Nanobody variants against the baseplate hub distal subunit

The target is the baseplate hub distal subunit, possibly a single domain of it: MKPRLNIIPAVKIINVNGKEIKIPKLGFRQMKLMKDMQGVDDCMVGLLDSIRPGLTAAEADMVILHLLAFNKRIQTVQLVGGVEIDIDKAYMCAVYDFDFDGKTIHFKAPAVTDRFVSKIDILEKQFDRDKTGFDFDFREAPAFVLDWADEIIATIALDTPVGTIYGGSSIVGTI

The starting nanobody, numbered sequentially along its chain, is: DVQLVESGGGLVQPGGSLRLSCAASESISSFPRVAWYRQGPGEQRELVAVINNQDNLIYADSVKGRFTISRDNAKNMVYLLMSNLRPEDTAVYYCNRRRNSPWGQGTQVTVSS

Modelled complex:
């Protein structure tokens, strides 16, 4: 077996929803792009597509978190206010299936590019009629059904002794 | 409409032990997390322990070293083993799998002499 040469770029392999994703070291141009970005814009979408096309919003947040850590833009483990924060313990927390009245209501995971204007908009746009097998009238449903929207657009979470931090930007903003 | 059913509470003396159970009607291996919370008299509900889908564990500082969360996927059960109980552990204990899931009735734990 020949030894590998130094010129093979290092990668970090993570598993997201059973998908093997190779987190790259970023070159100078890509690091500059990542430094100049705030949130997920067209340039970040392009970088994510080059890593793996078709990521959901939740998968993208996991990939971004590991990109930042692997490229040393954030520390993997940090004490904040005496509480240990370890981003390797972040996990996907979105829910796309809900039981209602003995039946299961299915939703599609949002894509990175999906935009919504309300909780009803989330529910109606993400509703998976084909998988659910029947129509559902969200305007006539009990009020707690609107709370499902928060679970559908959730991405990643990090548990701490004082509570759970939701969202990739909130986790990064904490550290 | 999935619910988690809490059980195993009771009256116990200080320093005693108790195991709470959280029974699920469907497979817990697909849950993002299961957490135990408690609410004492006149208090807000507070986090006690979390086990997530990567088997990472988190405990509130007030229970760390005394309580152990675990799960048994084959039985669809999550447990909270409470040791060295103190009067301040007196509360209704709830388990919850999702951020906005309905709360169950909980199980009362009372620690008194």

All structures and binding effects here are computed predictions, not measurements.

The first variant makes the CDR2 substitutions I58H/Y59V in the starting design, which serves as the template (the best design so far). Binder I58 rests against target D159, T160 and P161, while Y59 only grazes P161. The model suggests that the pair leaves affinity far lower than before, and the template stays. No reliable binding mode emerges. Histidine may be too polar for this surface, but Y59V could share the blame.

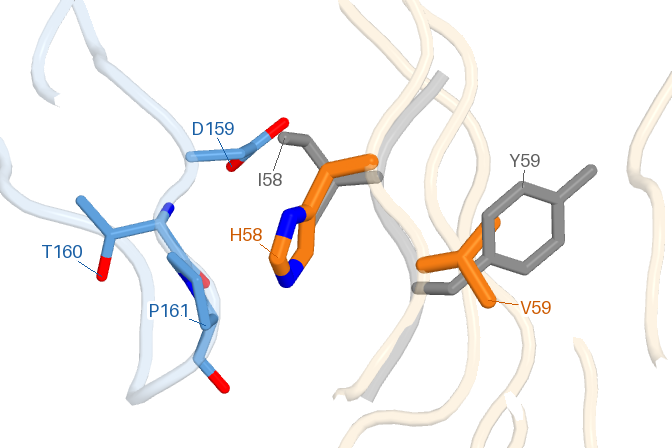
I58H/Y59V near target D159, T160 and P161, with old side chains gray, new ones orange and target residues blue. In every panel, a dashed line is a polar contact in that particular model; the text follows the consensus of the predictions, so the two can differ.

N53R/R99Y alters binder N53 in CDR2, at the edge of target Y91 and M92, and R99 in CDR3, which lies against target Y166. Against the template, predicted binding is weaker, so neither substitution is kept. The model cannot place the variant with confidence, and the two effects cannot be separated.

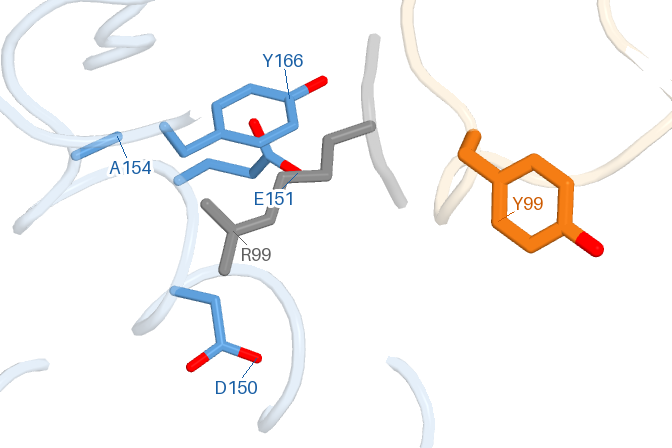
R99Y laid onto the template's pose, near target D150, E151, A154 and Y166.

I58H/R99I changes the binder residues that meet target D159 to P161 and target Y166, respectively. One would expect this variant to bind much more weakly than the template, and it is dropped. Its position on the target is uncertain. Both variants with H58 fare badly, which casts suspicion on the histidine without isolating it.

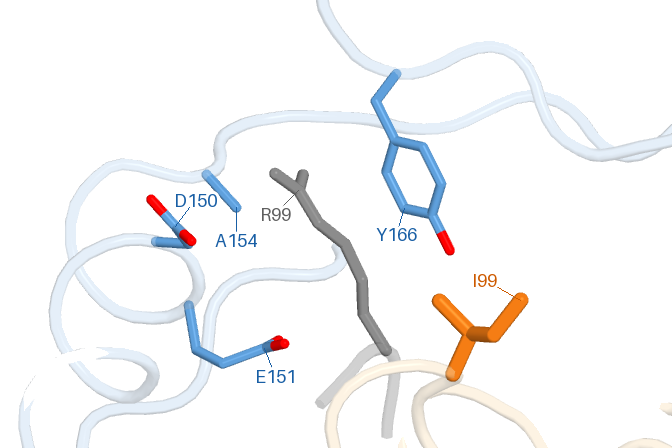
R99I laid onto the template's pose, near target D150, E151, A154 and Y166.

Q54Y replaces a CDR2 glutamine that leans on target Y91. Predicted binding suffers, and Q54 stays. Two tyrosines can stack, but no dependable complex appears here. The rigid ring may fit less easily than the flexible glutamine.

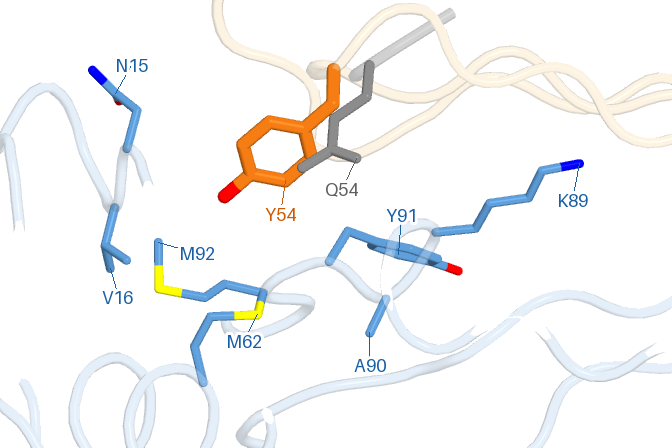
Q54Y with target K89, Y91, M92 and neighboring residues.

I58S shortens the binder side chain that covers target D159, T160 and P161. The substitution makes predicted binding weaker and is discarded. The pose is again unsettled. Since serine is the only change, the result suggests that position 58 needs nonpolar surface against the target's threonine and proline.

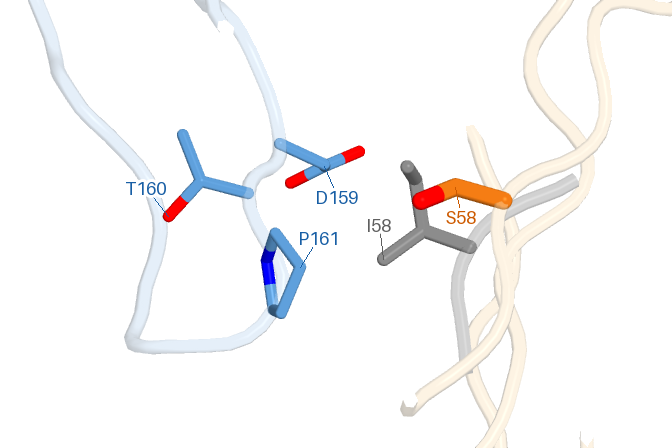
I58S beside target D159, T160 and P161.

R33V/R98V removes two binder arginines. R33 in CDR1 lies on target Y91 and forms a salt bridge with target D159, while R98 in CDR3 touches target F98. The pair may render the binder far less potent at binding and is not adopted. The model finds no convincing arrangement. Valine has neither the reach nor the charge for the salt bridge, a plausible cost, though R98V may also contribute.

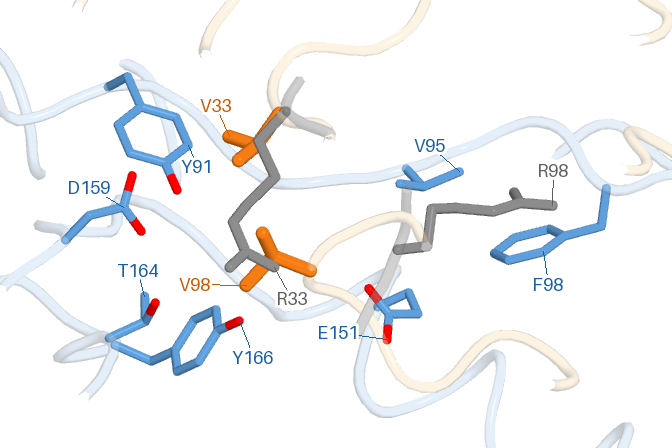
R33V/R98V laid onto the template's pose, with target residues including Y91, F98 and D159.

E26H/P32M alters CDR1, where binder E26 sits near the like charge of target D99 and P32 nestles against target C93 and V95. The model suggests that affinity ends up far lower, and the template is unchanged. No trustworthy pose results. Any relief of charge repulsion may be outweighed by losing the proline.

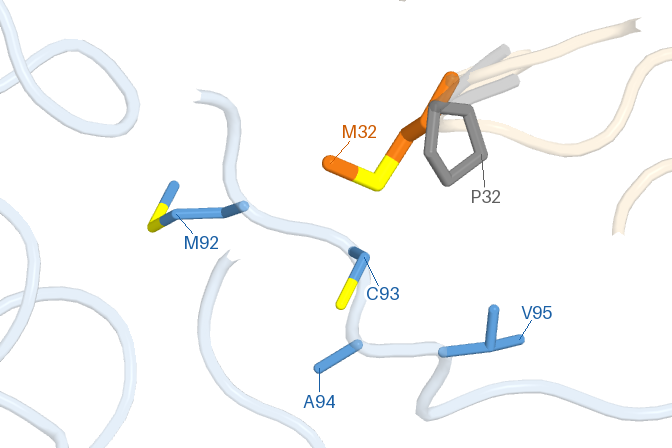
P32M beside target M92, C93, A94 and V95.

P32S/Y59N puts small polar residues at the binder's contact with target C93 and V95 and its marginal contact with target P161. Compared with the template, computed binding is much weaker, and the pair is set aside. The docking is unreliable. Serine would offer little to the nonpolar patch, although its effect is not isolated.

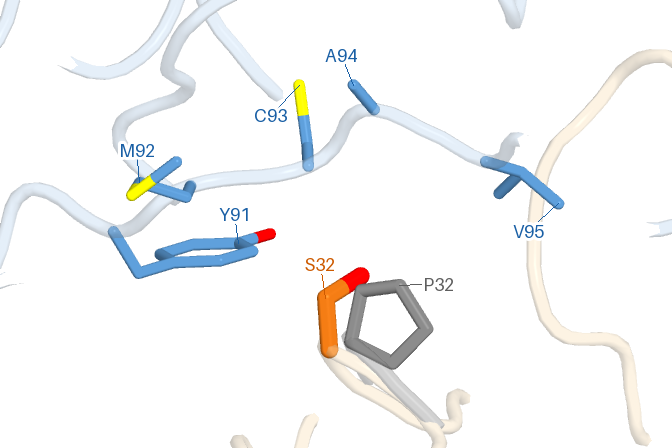
P32S laid onto the template's pose, beside target Y91 to V95.

P32W changes only the binder proline that meets target C93 and V95. One would expect this variant to bind far more weakly, so P32 remains. The complex is poorly defined. Together with the methionine and serine variants, this suggests that hydrophobicity is not enough, and that proline's compact shape or its restraint of CDR1 matters.

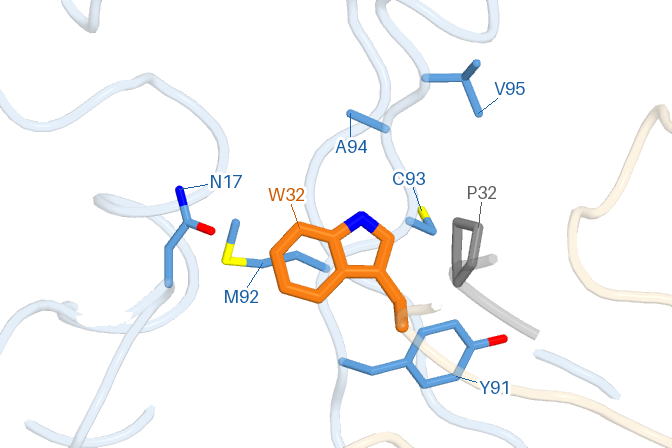
P32W with target C93, V95 and neighboring residues.

R33P/N56S replaces the binder arginine that engages target Y91 and D159, along with a CDR2 asparagine that brushes target K89. Predicted binding suffers heavily, and the template stands. No clear pose is found. Proline cannot form the salt bridge and may distort the loop, but N56S is not tested alone.

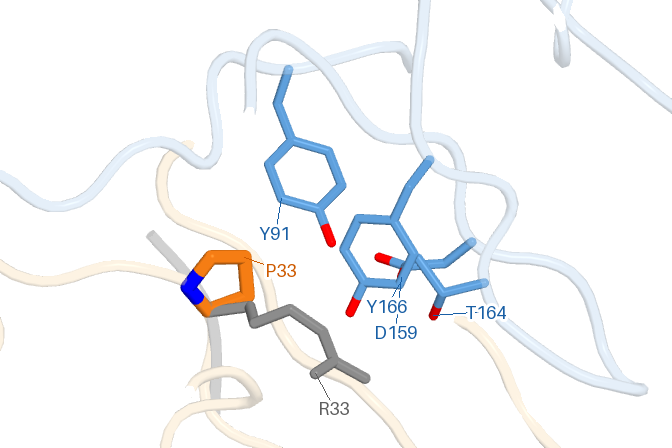
R33P laid onto the template's pose, near target Y91, D159, T164 and Y166.

N52S/N53R changes adjacent CDR2 residues: binder N52 rests on target Y91, and N53 lightly touches Y91 and M92. The pair makes predicted binding much weaker and is rejected. Its placement is doubtful. Serine may lose the tyrosine contact, or arginine may crowd the target loop.

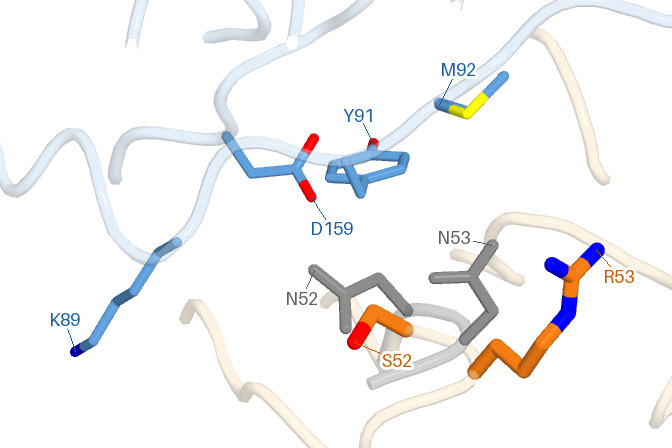
N52S/N53R laid onto the template's pose, near target K89, Y91, M92 and D159.

V50N/R98M alters binder V50 in CDR2, which sits against target D159, and R98, which touches target F98. The pair may render the binder far more potent at binding, and this variant becomes the template. Binder N50 now hydrogen bonds to target D159, as does N52, while M98 lies against target E151. Binder R33 loses its Y91 contact and its salt bridge, so that bridge appears dispensable in this setting. An amide likely suits the aspartate better than valine does, though neither substitution can be credited alone.

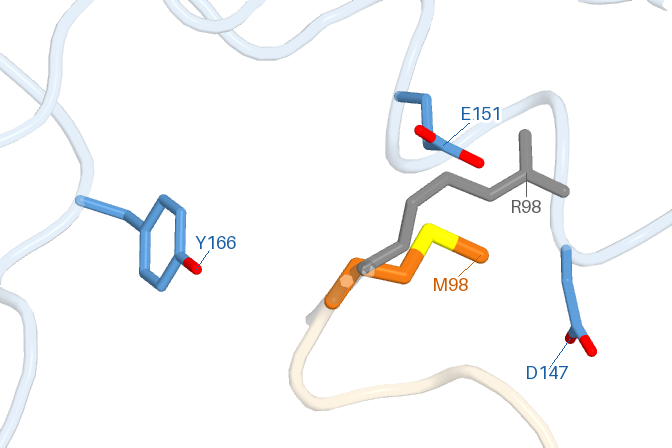
R98M near target D147, E151 and Y166, with the old binder laid onto the new pose.

R99E reverses the charge of the CDR3 residue lying against target Y166. The model suggests that this leaves affinity higher than before, and the variant is the new template. Binder E99 only skims target T164 and Y166, so the contacts do not explain the gain. Easing repulsion among the binder's three consecutive CDR3 positions, two of them arginines before this change, is one possibility.

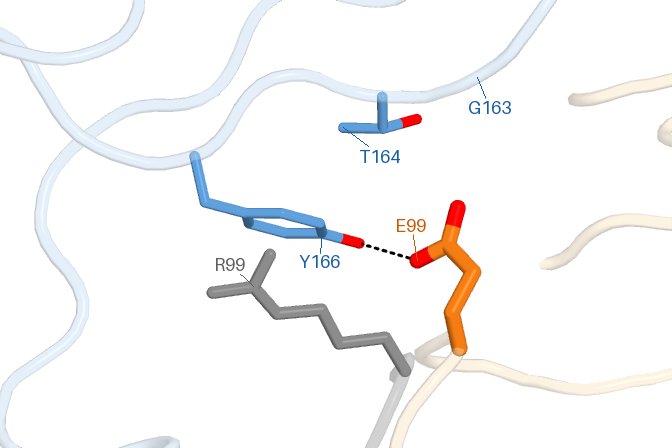
R99E beside target G163, T164 and Y166.

S101L enlarges a CDR3 residue that has no consistent contact with the target. Against the template, predicted binding is about equivalent, and S101 is retained. Binder L101 reaches target D147 and E151, P102 meets D147, and R33 and Q54 gain contact with target Y91, while M98 loses E151. Leucine is a poor partner for carboxylates, which may be why the added contacts bring no clear benefit.

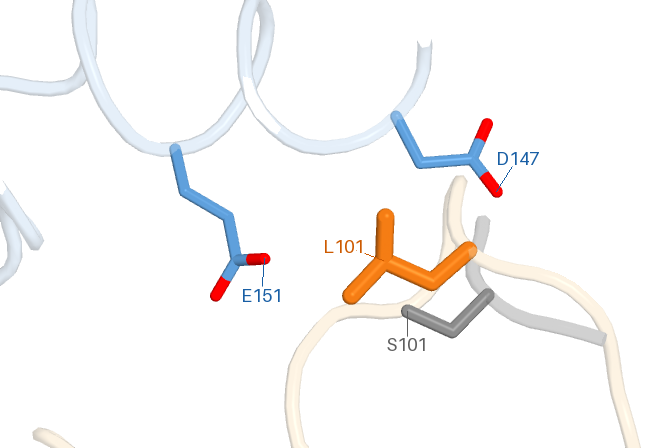
S101L beside target D147 and E151.

N53T/Y59I changes binder N53, which in this template hydrogen bonds to the backbone of target M92, and Y59, still at the fringe of target P161. One would expect the variant to bind much more weakly, and it is not carried forward. The model settles on no firm pose. Threonine may be too short for the backbone bond, though every variant that replaces Y59 has also fared badly.

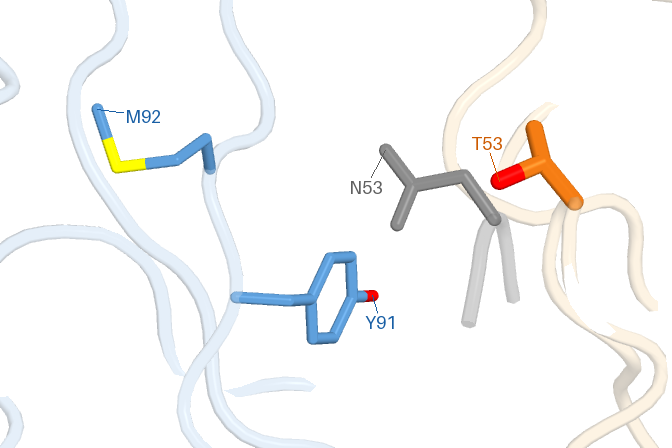
N53T laid onto the template's pose, beside target Y91 and M92.

P32F/N52L replaces the binder proline on target C93 and V95, and the asparagine that touches target Y91 and hydrogen bonds to D159. Predicted binding suffers greatly, leaving the template as it is. No credible complex forms in the model. Leucine cannot donate the hydrogen bond, and phenylalanine probably shares tryptophan's difficulty at position 32.

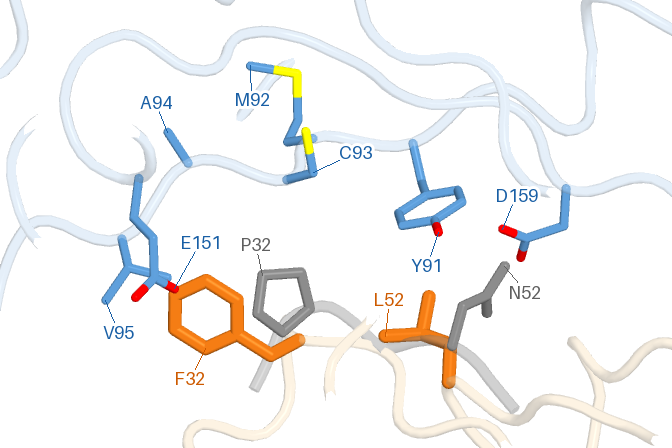
P32F/N52L laid onto the template's pose, with target residues including Y91, C93, V95 and D159.

I58V/M98R trims the binder residue on target D159, T160 and P161, and restores arginine where M98 touches target E151 and Y166. The pair makes predicted binding stronger and becomes the template. Binder V58 keeps all three contacts, R98 lies against Y166, and R33 regains target Y91. Valine preserves the branched, nonpolar character that serine and histidine lack, and arginine may suit the acidic surroundings, but their shares of the gain are unknown.

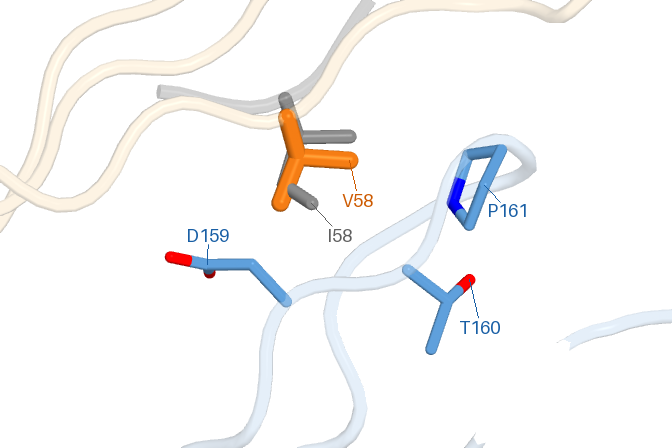
I58V beside target D159, T160 and P161.

The best design overall carries V50N/I58V/R99E, has a confidently modelled interface, and is predicted to bind far better than the starting design: DVQLVESGGGLVQPGGSLRLSCAASESISSFPRVAWYRQGPGEQRELVANINNQDNLVYADSVKGRFTISRDNAKNMVYLLMSNLRPEDTAVYYCNRRENSPWGQGTQVTVSS

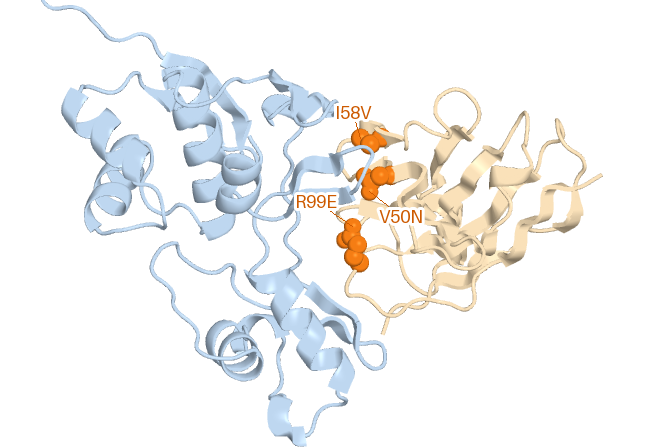
The final complex, with the target pale blue, the binder pale orange and side chains that differ from the start as orange spheres.

The predictions favor a binder that surrounds target D159 with polar partners: hydrogen bonds from N50 and N52, and a salt bridge from R33, which in the final design also reaches target Y91, T164 and Y166. Next to these, they favor a branched nonpolar residue at binder position 58 over target T160 and P161, with framework L47 on target P161 and V162. Along target Y91 to V95, they favor binder P32 against C93 and V95, and N53 bonding to the M92 backbone.

In CDR3, the favored design has R97 paired with target E151, R98 against target Y166, and E99 hydrogen bonded to that tyrosine. Leucine at binder position 101 offers no predicted advantage. The predictions argue against replacing binder P32, or placing serine at 58 or tyrosine at 54. They also discourage histidine at 58 and replacing R33, N52, N53 or Y59, although that evidence comes only from paired substitutions.